Mutating a minibinder against a Halothiobacillus DUF1854 protein

The target is a DUF1854 domain-containing protein from Halothiobacillus.

Target sequence: MSPHEPILSIDPFGTLQLHRDAGNAVIDVVPVRAFPLSAPTRFIALVDGQGHEHCWIDDLATLPPETASRIETVLVQRELTPRIQRIRKVSSYATPSRWTLDTDRGPAELLLKTEDDIRHLPDGALLISDKFGLNYLITRQSELDQHSQRLLARFL

Starting binder: MSERISDEVIRRLYERGDSDPRFRPVIEEADRHGVEALESFVAGLPAHGRANPSLVRMILAYVLRDPERVEVFLSLLEKHGLPTDLSALLR

Predicted structure:
């Protein structure tokens, strides 16, 4: 059973958007799944920037294939993307700038070509694309240490 | 380092779970895969910095019904470097 088939679109920045009220409301959402490894197609919530759930999907198999593919693509992108835990230093406050990072996958360097490569996502997250096309995620700016927040603020 | 959730909180979790039609399918999936499902859930907790509250409440309701599941769940949190304070997850 499909309790409310979601009407979804992708904005120009790759953000999943949920349409409500016959198109009168558009909500930026991210997918989150209960069991990413053991049940990767089931129990998926679409949540907004406040963490509020707007849609529940029991199984992607009950959705049209195009809709399911859009959700799965965003799930994989968010789950594979390294998460910045700390910005240790930046080489310059003007782009291009080399950022020295601590991530959940270990230390990394990000070469930020332009400030336009910093994109705002739902939940207050930031998706940062480096010069080589690798993406990094800041899950929530306010949860970074103050040093990292001050460095980041120079580019926002 | 023993974290206790009161019997009243546990009862309220079950009452909310029983009224939510999503609860039983989630719990049946967790039961089908046992420890593998619990570890999959725990591995996903830091995916975006905050877990979906409904999913957390459902999984904790399932875990808290069985002391052996509590022990397994706490060990999985520890294995993944996460806090073992279960009441904090409910907030």
């Amino acid at each position: 059973m499909s309790p409310h088939e979601p009407i979804l679109s992708i904005d120009p920045f790759g953000t999943l958007q949920l349409h409500r009220d016959a198109g009168n409301a558009v909500i930026d959402v991210v997918p989150v799944r209960a069991f990413p490894l053991s049940a990767p197609t089931r129990f998926i919530a679409l949540v907004d920037g406040q963490g509020h759930e707007h849609c529940w999907i029991d199984d992607l198999a009950t959705l049209p294939p195009e809709t399911a593919s859009r959700i799965e693509t965003v799930l994989v992108q968010r789950e594979l993307t390294p998460r910045i835990q700390r910005i240790r230093k930046v080489s310059s406050y003007a782009t291009p700038s080399r950022w020295t990072l601590d991530t959940d996958r270990g230390p990394a360097e990000l070469l930020l070509k332009t400030e336009d490569d910093i994109r705002h996502l739902p939940d207050g997250a930031l998706l940062i694309s480096d010069k080589f096309g690798l993406n990094y995620l800041i899950t929530r700016q306010s949860e970074l240490d103050q040093h990292s927040q001050r460095l980041l603020a120079r580019f926002l | 380092m023993s974290e206790r959730i009161s019997d009243e909180v546990i009862r309220r979790l079950y009452e909310r779970g029983d009224s939510d039609p999503r609860f039983r399918p989630v719990i049946e999936e967790a039961d089908r895969h046992g420890v593998e499902a619990l570890e999959s859930f725990v591995a996903g907790l830091p995916a975006h910095g905050r877990a979906n509250p409904s999913l957390v409440r459902m999984i904790l309701a399932y875990v808290l019904r069985d002391p052996e599941r509590v022990e397994v769940f706490l060990s999985l949190l520890e294995k993944h470097g996460l806090p073992t304070d279960l009441s904090a997850l409910l907030r």

All structures and outcomes here were computed from models of the interface, and none was measured.

The first variant changed E to K at binder position 29, in helix 2. The glutamate had packed against target F35, A39 and F43 and formed a salt bridge with target R42. Much predicted affinity was lost, so the starting binder remained the working design. No reliable complex emerged, probably because an attraction to R42 had become a repulsion.

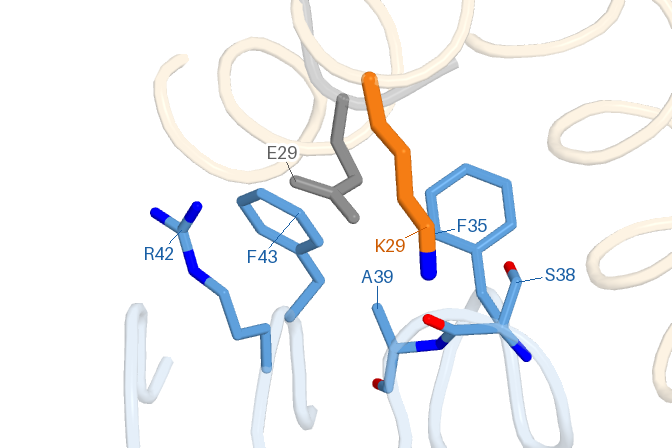
E to K at 29, overlaid on the earlier pose near target F35, R42 and F43, with the old side chain gray, the new one orange and target residues blue. Throughout, dashed lines are the polar contacts of just the one model drawn; the description keeps to bonds found in a majority of the models.

Next came P to L at position 46 and A to L at 47, in helix 3. Both old residues had grazed target R83, and the alanine also target L137. The result was probably a better binder and became the working design. The pose shifted: L47 packed against target P36 and E79, and the backbone of L46 hydrogen-bonded to target N135. Binder A43 reached target L37 and binder H48 hydrogen-bonded to target R78 and E79, while binder L55 left target W56. Fuller packing along helix 3 may explain the gain, though neither mutation was tested alone.

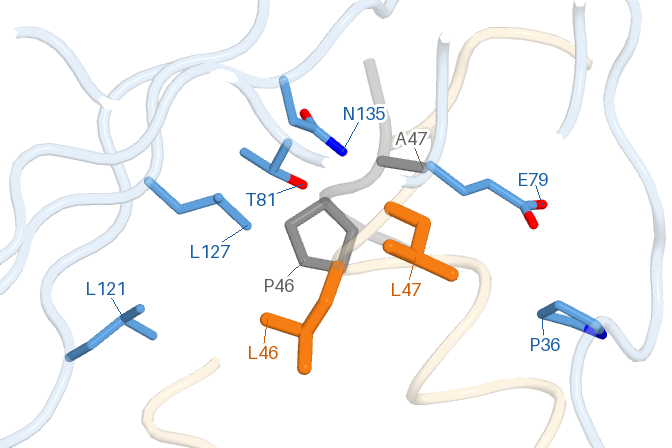
Both leucine mutations near target P36, E79 and N135, with the old binder overlaid on the new pose.

L to F at position 82 replaced a loop residue that had only brushed target R119. Predicted affinity was on par with the working design, and the leucine stayed. The ring did pack against R119, but that peripheral contact apparently added little.

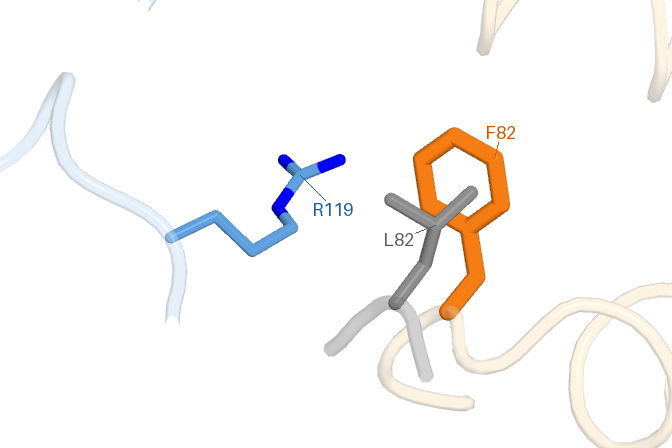
L to F at 82 beside target R119.

In the same loop, G to K at position 81 replaced a glycine just within reach of target H120. This had no real effect on modelled binding and was not kept. The lysine found no stable partner. Binder L55 regained target W56 while binder L46 lost its bond to target N135, changes that either cancelled or mattered little.

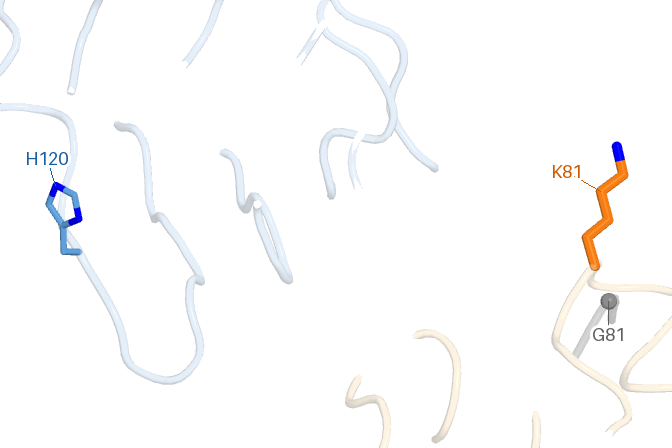
G to K at 81 near target H120.

E to V at position 29 replaced the glutamate that lay against target F35, A39 and F43 and paired with target R42. This variant was expected to bind far less avidly and was discarded. It gave no trustworthy pose. Since a neutral side chain fared badly just as lysine had, losing the glutamate's salt bridge and fit seems a better explanation than repulsion alone.

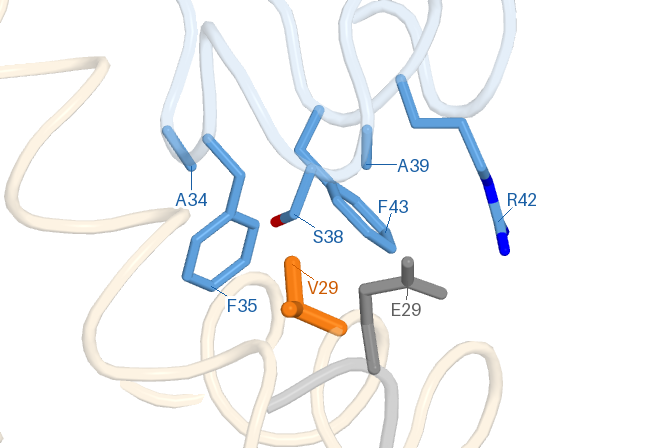
E to V at 29, overlaid on the earlier pose near target F35, R42 and F43.

With E to D at position 36, in helix 3, the old residue had only skimmed target S38. Predicted affinity was neither gained nor lost, and the glutamate stayed. Aspartate kept the same charge and faint contact, so side-chain length probably mattered little here.

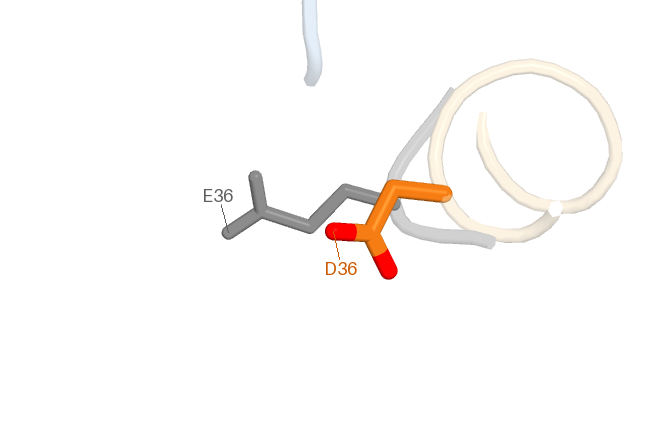
E to D at 36, with no target residue close enough to draw.

One turn along, S to Y at position 40 replaced a serine that sat against target F35, L37 and S38 and hydrogen-bonded to the backbone of the latter two. This was probably a much worse binder and was dropped. The complex could not be modelled with confidence. Tyrosine has a hydroxyl too, but its bulky ring likely could not fit so close to the target backbone.

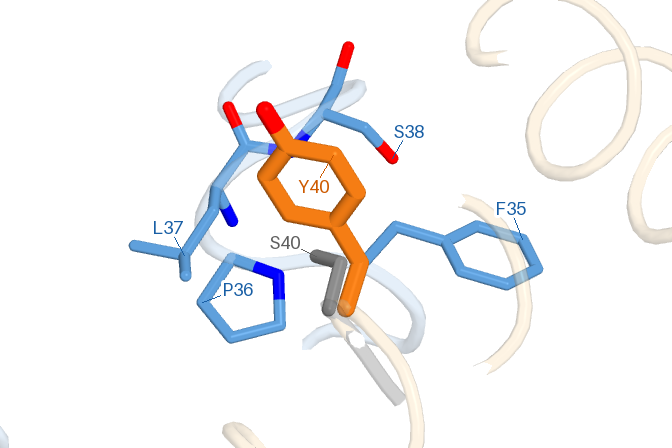
S to Y at 40, overlaid on the earlier pose near target F35, L37 and S38.

P to G at position 53, in helix 4, removed a proline resting on target G51. The model showed parity in affinity with the working design, which stood. Glycine made no lasting contact, and binder H48 stopped packing against target R78, suggesting that neither packing contact was essential.

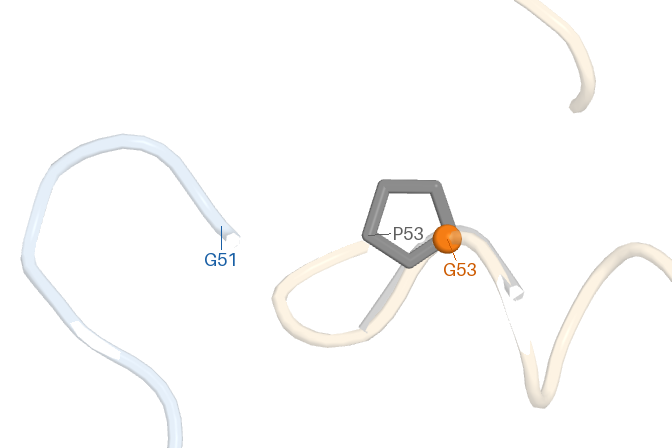
P to G at 53 beside target G51.

P to F at position 83 changed a loop residue with no consistent target contact. It left predicted binding much as it was and was set aside. The phenylalanine found no partner either, which probably explains the result. Elsewhere, binder H33 replaced binder S40 in packing against target S38, and binder P53 left target G51.

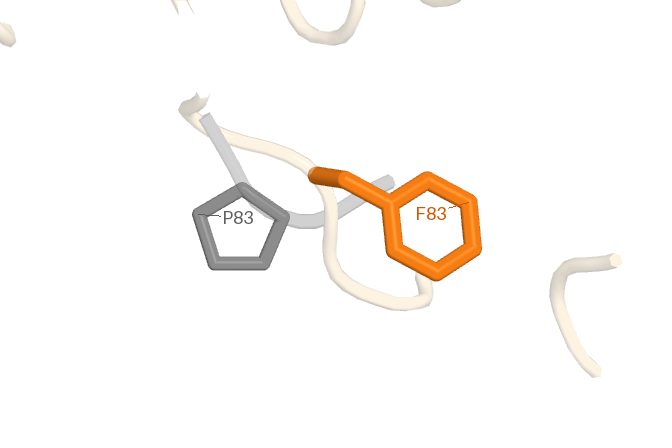
P to F at 83, with the old binder overlaid on the new pose and no target residue close enough to draw.

Another variant combined R to V at position 22, in helix 2, with E to D at 36. The arginine had formed a salt bridge with target E53 and packed against target W56, while the glutamate had skimmed target S38. The pair was expected to bind about as avidly as the working design and was not adopted. V22 kept the W56 contact without the salt bridge, D36 still skimmed S38, and binder L46 lost its bond to target N135. Since D36 alone had been neutral, this salt bridge looked dispensable.

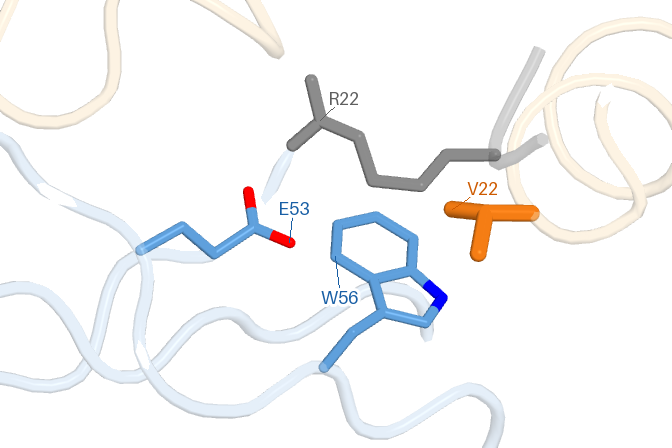
R to V at 22 beside target E53 and W56.

S to I at position 40 came with H to Q at 80, in helix 5. The serine had bonded to the backbone of target L37 and S38, whereas the histidine had merely grazed target L121. Predicted affinity fell sharply, and both mutations were dropped. No dependable pose was found. Position 40 is the likelier cause, since isoleucine, like tyrosine, adds bulk and cannot reproduce the serine's bonds, but the two mutations were not separated.

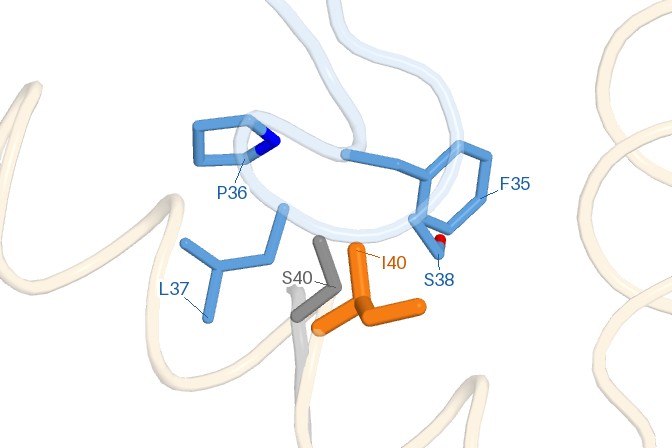
S to I at 40, overlaid on the earlier pose near target F35, L37 and S38.

L to K at position 47 was paired with A to D at loop position 51. The leucine had packed against target P36 and E79, and the alanine had lightly touched target V32, V47, G51, R78 and F132. This was probably a worse binder and was not kept. K47 packed against E79 and bonded to its backbone but lost P36, and D51 had no stable contact. Binder H48 left target V32 and binder P53 left target G51, although binder L55 regained target W56. Charges may suit this partly nonpolar surface poorly, but either mutation could be responsible.

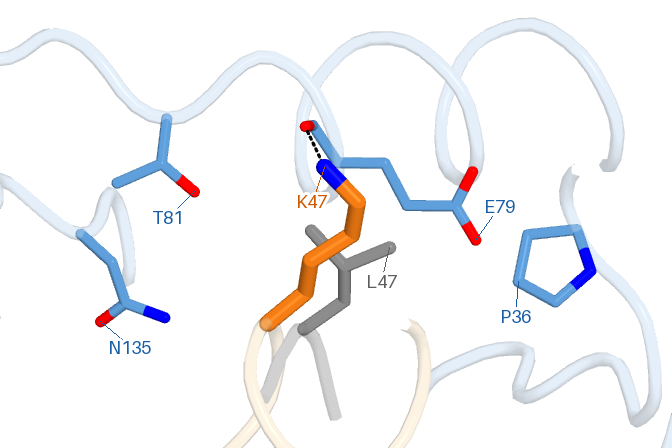
L to K at 47 near target P36 and E79.

A to V at position 43, in helix 3, replaced an alanine packed against target L37. The model showed a gain in affinity, and this became the working design. Valine had the same partner, so no new contact explained the gain, but its extra methyl groups plausibly covered the leucine more fully.

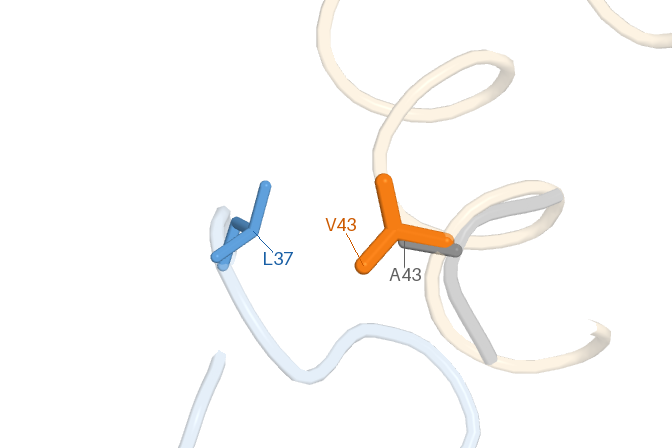
A to V at 43 beside target L37.

G to I at position 49 replaced a loop glycine with no persistent target contact. It impaired predicted binding, so the glycine stayed. Isoleucine packed against target V32 and binder L55 regained target W56, but binder H48 lost its packing with target R78 and binder P53 left target G51. The branched side chain may have strained a loop that relied on glycine's flexibility.

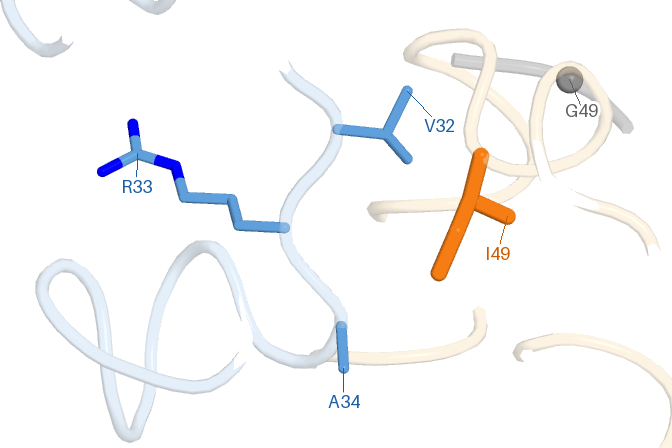
G to I at 49 near target V32, R33 and A34, with the old binder overlaid on the new pose.

G to S at position 44, in helix 3, replaced a glycine that had only brushed target P36. This variant was expected to bind more avidly and was carried forward. Serine hydrogen-bonded to the backbone of target R33 and packed against target A34 and P36. Binder H33, F41 and V43 picked up target S38, A34 and P36 respectively, while binder S40 stopped packing against S38 and binder I59 left target F35. A small polar side chain probably filled a gap and satisfied an exposed backbone group.

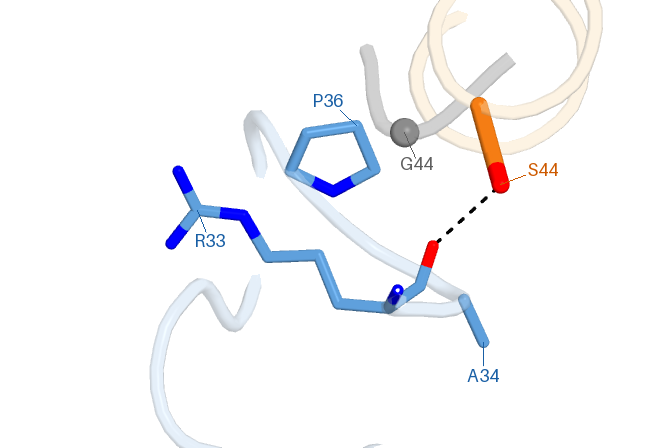
G to S at 44 beside target R33, A34 and P36.

That variant was the best overall, with a confidently modelled interface and much stronger predicted binding than the start. It carried A to V at 43, G to S at 44, P to L at 46 and A to L at 47.

Final binder: MSERISDEVIRRLYERGDSDPRFRPVIEEADRHGVEALESFVVSLLLHGRANPSLVRMILAYVLRDPERVEVFLSLLEKHGLPTDLSALLR

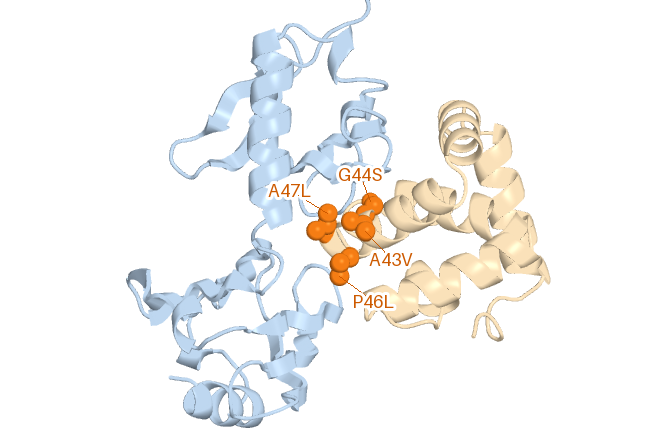
The final complex, with the target pale blue, the binder pale orange and the mutated side chains as orange spheres.

For this target, the predictions favor helices 2 and 3 gripping the loop from target A34 to A39, with binder V26, A30, A37 and F41 surrounding target F35. They favor glutamate at binder position 29, opposite target R42, and serines at 40 and 44, small enough to approach the target backbone and hydrogen-bond to it. Valine at 43 suits target L37, and the leucine pair at 46 and 47 goes with a pose in which L47 covers target P36 and binder H48 bonds to target R78 and E79.

They disfavor losing the glutamate at 29, adding bulk at 40 or 49, and introducing the charged pair at 47 and 51. The mutations tried at binder positions 22, 36, 53 and 81 to 83 made little predicted difference.